The target is metallo-beta-lactamase domain containing 2, from Euteleostomi, possibly a single domain of the protein: MSALEWFAHKSLGGGIYWIQERFYESGNRANIWLVRGSQRDVVIDTGLGLRSLPEYLHLAGLLDPDPAQGDQEGGGLGEAEKEPASSGRRRRPLLAIATHVHFDHSGGLHQFEEVAVHSAEAGALRRGDNYETVTWLSDSEVVRQPSPGWRARQFRVRPVQPTHVLQEGDVISLGDRQLTVMHMPGHSRGSICLHDRERKILFSGDVVYDGSMIDWLPYSRINDYVTTCQRLIDLVNRGLVEKVLPGHFNTFGSERLYRLASNYISNAGVCHKISMCAMRSVASLALRATNSRTTS

The starting design is a 76-residue minibinder: MKFNEEITEEVYSRLFWLLRKIYFGREEEVEEYLKKLSDDEVKEALVALIYYMESKGLESNEHFRKLLRMLRRFFR

Here is the predicted structure of the unmutated complex.
Amino acid sequence: MSALEWFAHKSLGGGIYWIQERFYESGNRANIWLVRGSQRDVVIDTGLGLRSLPEYLHLAGLLDPDPAQGDQEGGGLGEAEKEPASSGRRRRPLLAIATHVHFDHSGGLHQFEEVAVHSAEAGALRRGDNYETVTWLSDSEVVRQPSPGWRARQFRVRPVQPTHVLQEGDVISLGDRQLTVMHMPGHSRGSICLHDRERKILFSGDVVYDGSMIDWLPYSRINDYVTTCQRLIDLVNRGLVEKVLPGHFNTFGSERLYRLASNYISNAGVCHKISMCAMRSVASLALRATNSRTTS
Amino acid sequence: MKFNEEITEEVYSRLFWLLRKIYFGREEEVEEYLKKLSDDEVKEALVALIYYMESKGLESNEHFRKLLRMLRRFFR
């Protein structure tokens, strides 16, 4: 299957493109954001890495010079007739940034020459750590095999040496626009948001999206996530975010951002033990069954 | 008695995958998957789930409790 078949995109205007993997189940697929700048392009998250994202960006014309001037495509077929006659055009440097190391965001990072991730997750990325990337892919979730004989059970995030290690407050300049790195742990220890302060856009990864927020993974920390959500509320109260471009599902505005963050904080304080006797009874039954096979 | 370290990591990754489906309201897919587990796999999943819930303070978490209830129906 070609990269042109595997990916699809939509222009949001202003040099921002929304890219998704067509044949990864829609409830699981990550959003991939291309941000075009005057001096550098940035791709935010990379999907599974099952087909070449750089090849897609090239063949779909998304890296062509002057992206802000004529890219209100809507997905028409006419661009196929444009032909890669522009194959001789020089492209801007391209930086791939993972918002965090989880497999559906980091899977394609190995395909890029310049790769950025937060320092807290650089080690996991270098190791291709199957546990910290929370890697699990099912054949039922990949609607069409990317290649003959491909099996989801063998999927792993490939080891990558990041060329850029990010910290809170780092500024990624695209020339005519800047993205500020915000370290926002809770979902994972190295989760970041990228903030375009002038345009009031927040690329949030899985820190916040319009769905149930996940704070129970091995490197999730509820206390960090509460602090992170307080920072998100502060951004809204200061008028610094008008649009969120998340790691999953649709984009949304500041009112929804405020509600998602506020709801998280309110519910985080309810996590308390209850019915521990019932749970310990089930654990005792499971342990006795396991032990009786070995200790009897 | 020990759980194999490799099996434990795979069991946890599978549990997180199942919990993700429950979090997004896809309980029927979880049920279908659990039907395919062997008796030993169900026992491993139960022990791992309970241990993880205790270690993370998730005993009252509704979605974890739902998975626990679903797994208990297959426990023999």

In the starting model, binder helix 1 lies against target residues Y131, W136 and E141. Helices 1, 3 and 4 meet a target loop running from S212 to S220, and the binder also touches the target's C-terminal stretch around M279 and A283. All structures and outcomes here are computed, and none has been checked by experiment. Each round makes one mutation in the baseline, the best design so far.

## Round 1: S13K

Here's my read on S13K: a large predicted gain in affinity. In binder helix 1, serine contacts only target W136. Lysine keeps that contact, lies along Y131, V134 and T135, and hydrogen bonds to the backbone of N130 and T135. Its length probably lets the amine reach carbonyls that serine cannot, outweighing the contact lost between binder E10 and target W136. S13K joins the baseline.

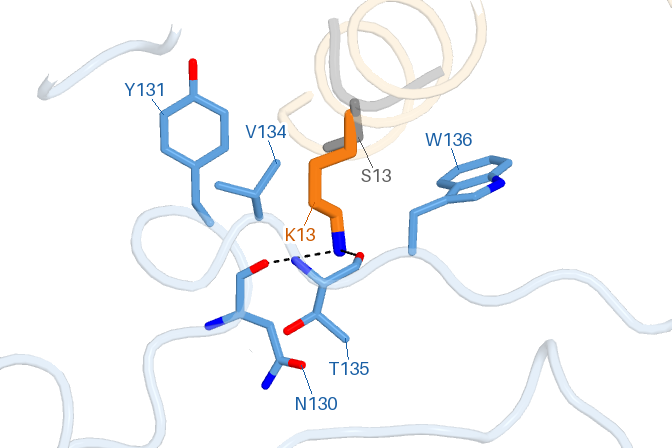
S13K, with the old side chain in gray, the new in orange, and target N130, Y131, V134, T135 and W136 in blue. In every panel, a dashed line is a polar contact in that particular model; the description keeps to bonds found in a majority of the models.

## Round 2: K56F

With K56F, the binder is predicted to grip the target far less well. K56, in binder helix 3, hydrogen bonds to the backbone of target L217, P218 and S220. Phenylalanine cannot donate these bonds and finds no lasting contact. They appear to be worth much more than relief from the nearby positive charge of target R221, and K56 stays.

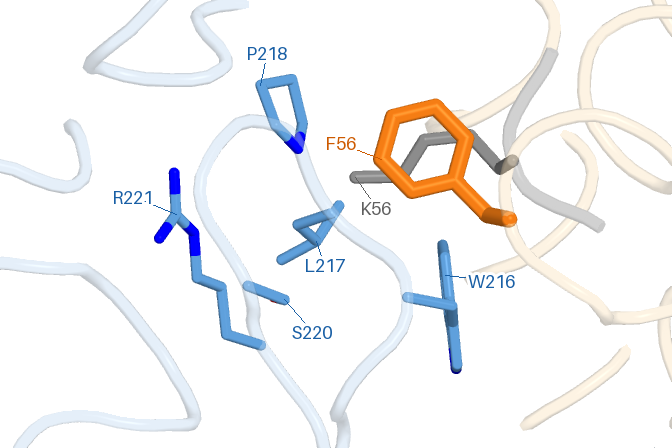
K56F beside target W216, L217, P218, S220 and R221.

## Round 3: M53W

Compared with the baseline, the binder carrying M53W shows a large loss of predicted affinity. Both side chains rest against target M279 from helix 3, and binder K21 even gains a salt bridge to target E25. The bulky indole may fit poorly, but the contacts do not explain the loss. M53 is kept.

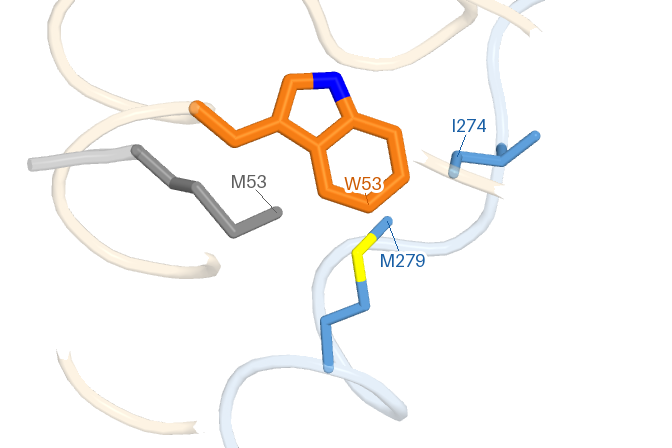
M53W with target I274 and M279.

## Round 4: E62D

Predicted affinity after E62D turns out essentially unchanged. In binder helix 4, glutamate only grazes target H272, and the shorter aspartate has no stable partner. There seems little to lose here, and the baseline keeps E62.

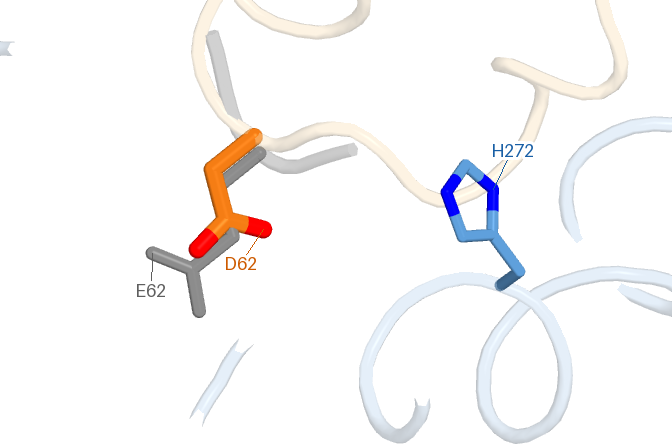
E62D near target H272.

## Round 5: W17L

My read on W17L is a large loss in predicted affinity. The helix 1 tryptophan sits against target W136, S138 and E141 and hydrogen bonds to E141. Leucine has neither the broad ring nor its NH donor, which may explain the drop. The variant cannot be placed reliably on the target, so its contacts are unknown. W17 stays.

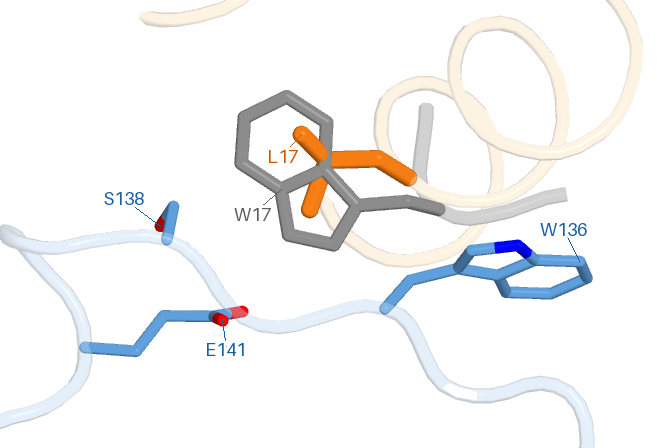
W17L with target W136, S138 and E141.

## Round 6: R20H

With R20H, the binder is expected to hold the target better. Arginine in helix 1 leans on target I214, whereas histidine lightly brushes G27, N28, I214 and W216. A compact, mostly neutral ring may be easier to accommodate here than a long cation, though such faint contacts leave the cause uncertain. R20H is carried forward with S13K.

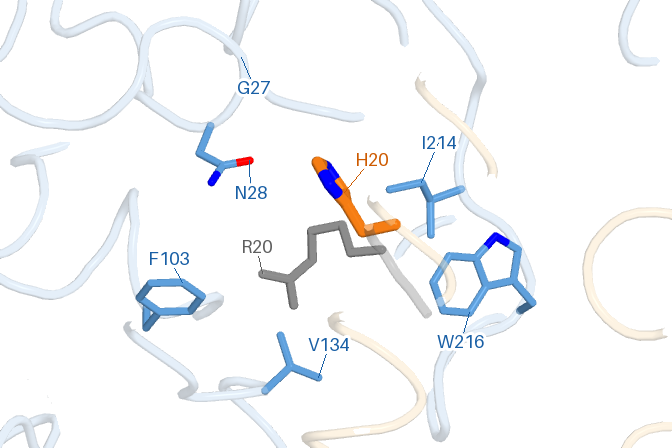
R20H among target G27, N28, I214 and W216.

## Round 7: L58I

Against the baseline, L58I shows a loss of computed affinity. Leucine, in the binder loop after helix 3, presses on target W216, while isoleucine hardly reaches it. Branching closer to the backbone probably spoils that fit, and a contact gained between binder F75 and target L285 does not compensate. L58 remains.

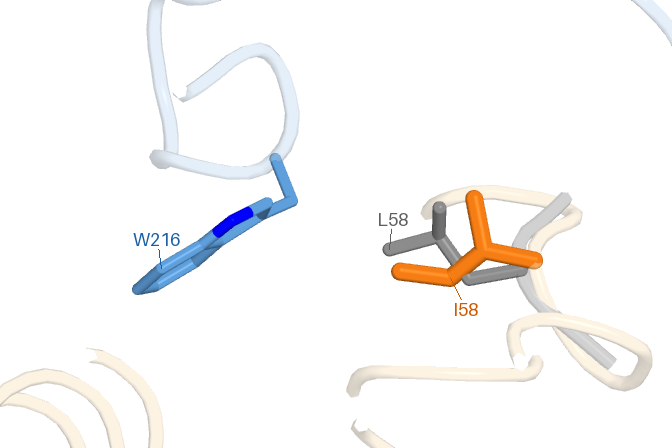
L58I beside target W216.

## Round 8: I50V

Modelled affinity following I50V comes out about the same. Either helix 3 side chain touches target A283, so isoleucine's extra carbon appears dispensable. Binder F75 again picks up target L285, without evident benefit. The baseline retains I50.

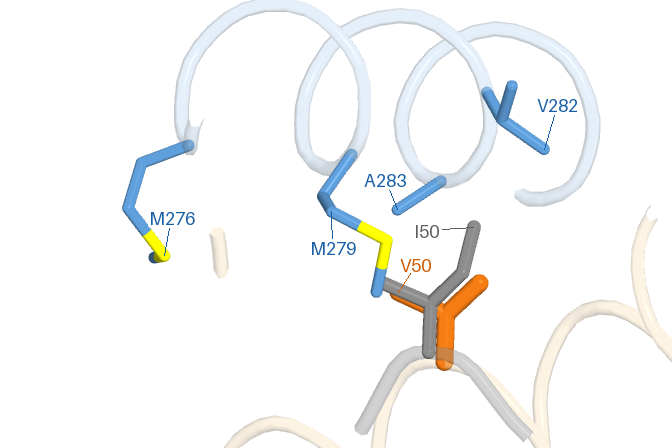
I50V with target M276, M279, V282 and A283.

## Round 9: R26K

Here's my read on R26K: probably no real difference in predicted binding. From the loop after helix 1, both residues form a salt bridge with target E25, suggesting that either positive group serves. Binder Y23 and F24 lose their packing against target S212 and Y209, respectively, at no apparent cost. R26 stays.

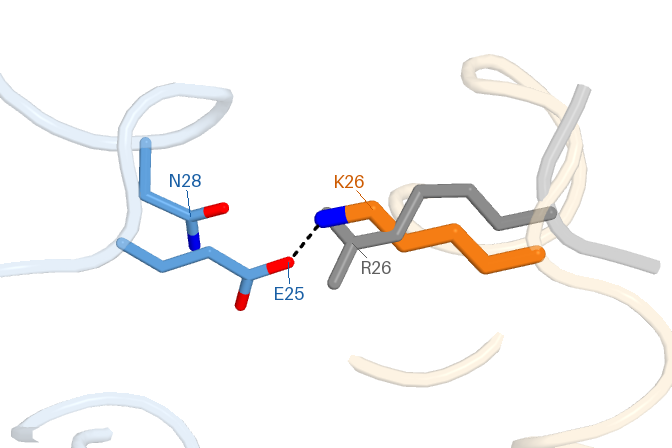
R26K with target E25 and N28.

## Round 10: N61Y

With N61Y, the modelled binder grips the target better. Asparagine, in the loop before helix 4, has no consistent target contact. Tyrosine lies against target D215 and W216 and hydrogen bonds to D215, so its ring and hydroxyl plausibly add an anchor on this loop.

Helix 1 contacts shift too. Binder Y23 trades its backbone hydrogen bond to target S212 for a bond to the M213 backbone, and settles against M213 and I214. Binder K13 loses its packing with target V134, as does binder F16 with target W216. The baseline becomes S13K/R20H/N61Y.

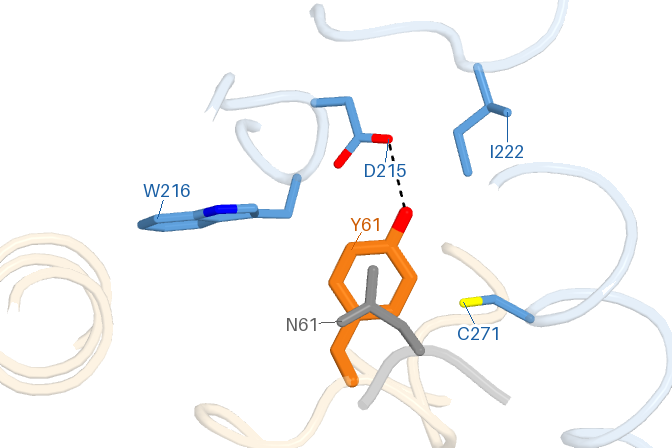
N61Y with target D215, W216, I222 and C271.

## Round 11: K56R

Relative to the new baseline, the binder carrying K56R loses predicted affinity. Arginine keeps the hydrogen bonds to the target backbone at L217, P218 and S220, and is likewise close to R221. Elsewhere, however, binder K13 loses its bonds to target N130 and T135 and its contact with Y131. The larger guanidinium group may shift the binder enough to disturb that patch. Lysine is retained.

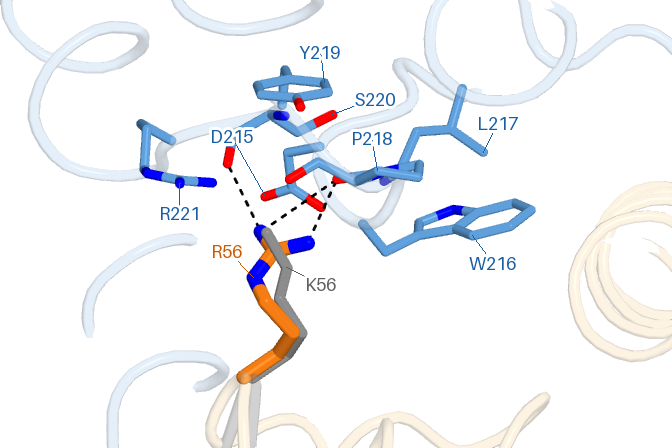
K56R along the target loop from D215 to R221.

## Round 12: Y52F

Computed affinity after Y52F turns out far lower. The helix 3 ring still meets target P218, but removing its hydroxyl removes the hydrogen bonds to the backbone of W216 and L217, the likeliest cause. Binder K13 also leaves target W136 and comes near the like charge of target R156. Y52 stays.

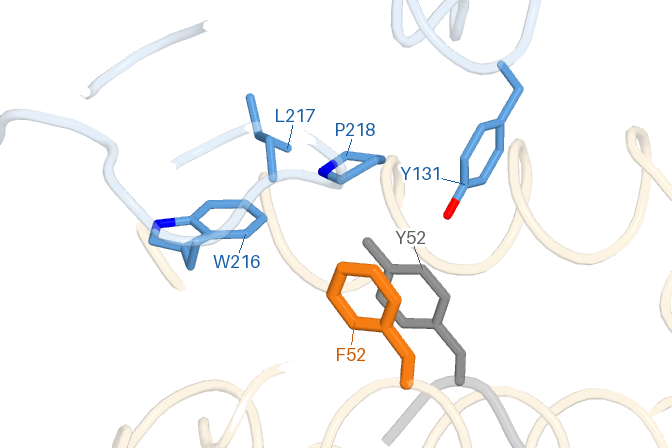
Y52F with target Y131, W216, L217 and P218.

## Round 13: E59W

I read E59W as a large predicted loss in affinity. This binder loop glutamate has no persistent target contact in the baseline, and the tryptophan variant yields no trustworthy bound arrangement. The contacts therefore offer no explanation, and E59 is kept.

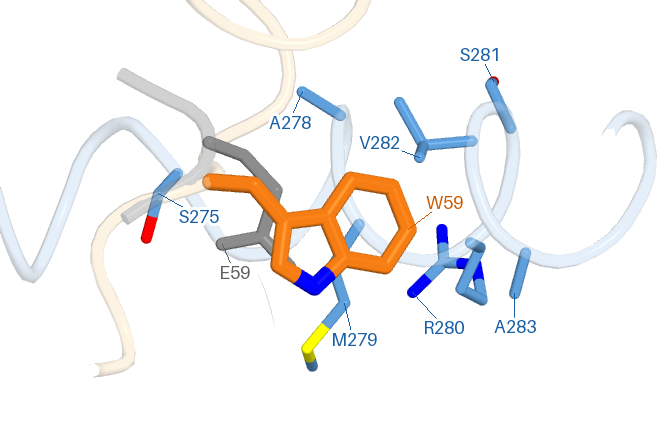
E59W laid onto the baseline's pose, with target S275 and A278 through A283.

## Round 14: I50Y

With I50Y, the binder is predicted to hold the target less well. In the current baseline, I50 no longer makes a stable contact. Tyrosine reaches target A283, but binder K13 loses its packing against target W136. Since valine was tolerated earlier, the added bulk may be nudging the binder out of position. I50 remains.

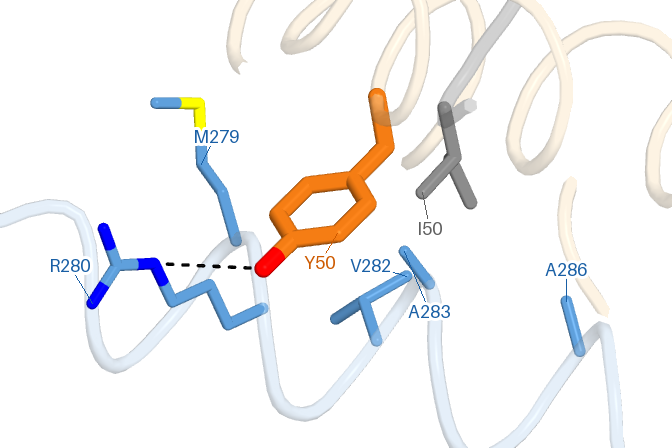
I50Y with target M279, R280, V282, A283 and A286.

## Round 15: R14H

Compared with the baseline, R14H shows no real change in expected affinity. Histidine rests on target W136 from helix 1, as arginine does, so a flat, mostly neutral group seems sufficient. Binder F16 regains target W216, while binder K21 loses its salt bridge to target E141. The baseline keeps R14.

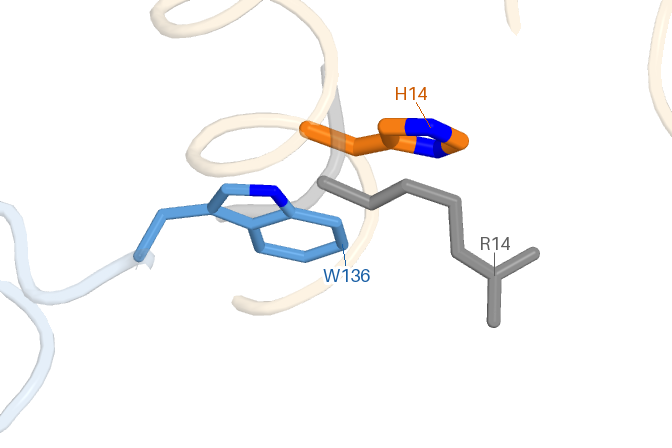
R14H beside target W136.

## Round 16: R14D

Predicted affinity following R14D is far lower. Unlike arginine and histidine, aspartate fails to stay against target W136, probably because a short carboxylate is a poor partner for an indole. Binder F16, W17 and Y23 also lose packing with target V134, E141 and M213, respectively. New contacts with target M276, L285 and L287 do not make up for this, and R14 stays.

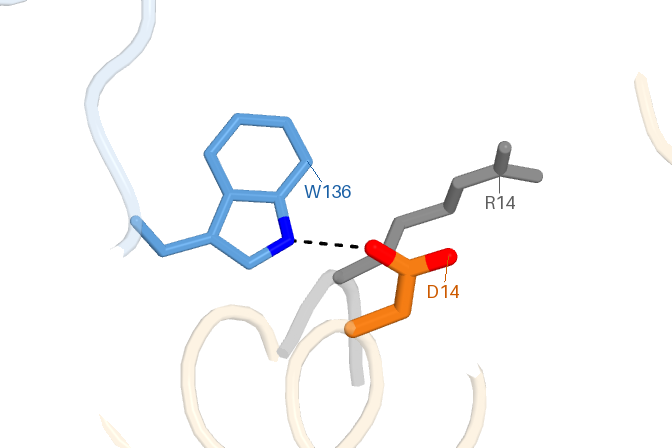
R14D beside target W136.

## Round 17: F16A

My read on F16A is a large drop in computed affinity. From helix 1, phenylalanine bridges target Y131 and V134 on one side and L217 and P218 on the other. Alanine only skims V134, W216 and L217, probably leaving a hydrophobic gap. Binder K21 and E54 gain packing with target E141 and M276, respectively, without offsetting the loss. F16 is kept.

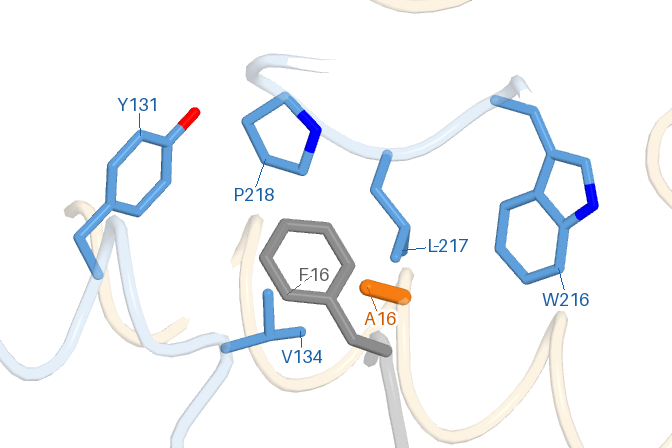
F16A among target Y131, V134, W216, L217 and P218.

## The final design

The best design carries S13K/R20H/N61Y and is predicted to bind far better than the start, with a confidently modelled interface: MKFNEEITEEVYKRLFWLLHKIYFGREEEVEEYLKKLSDDEVKEALVALIYYMESKGLESYEHFRKLLRMLRRFFR

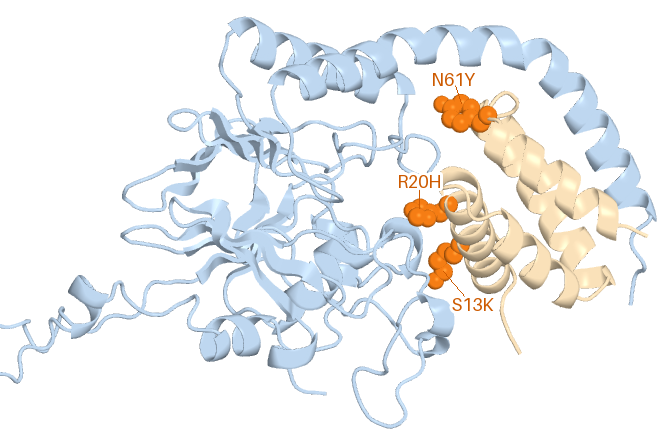
The final complex, with the target in pale blue, the binder in pale orange, and the S13K/R20H/N61Y side chains as orange spheres.

## What this target wants

The predictions favor a binder that spans two target patches, N130 to E141 and the loop from S212 to S220, with a large hydrophobic side chain such as binder F16 between them. Against the first patch, they favor lysine at binder position 13 to reach the backbone, tryptophan at 17 to meet target W136 and E141, and arginine or histidine at 14 to cover W136.

Against the loop, they favor binder Y52 and K56 as hydrogen bond donors to the backbone, L58 against target W216, and Y61 reaching target D215. Histidine is preferred to arginine at binder position 20, while either arginine or lysine at 26 pairs with target E25.

The models argue against shrinking binder F16 or W17, removing the Y52 hydroxyl, or placing aspartate at 14, and even the conservative K56R and L58I carry a predicted cost. They also disfavor the bulky aromatics tried at binder positions 50, 53 and 59, near the target's C-terminal stretch.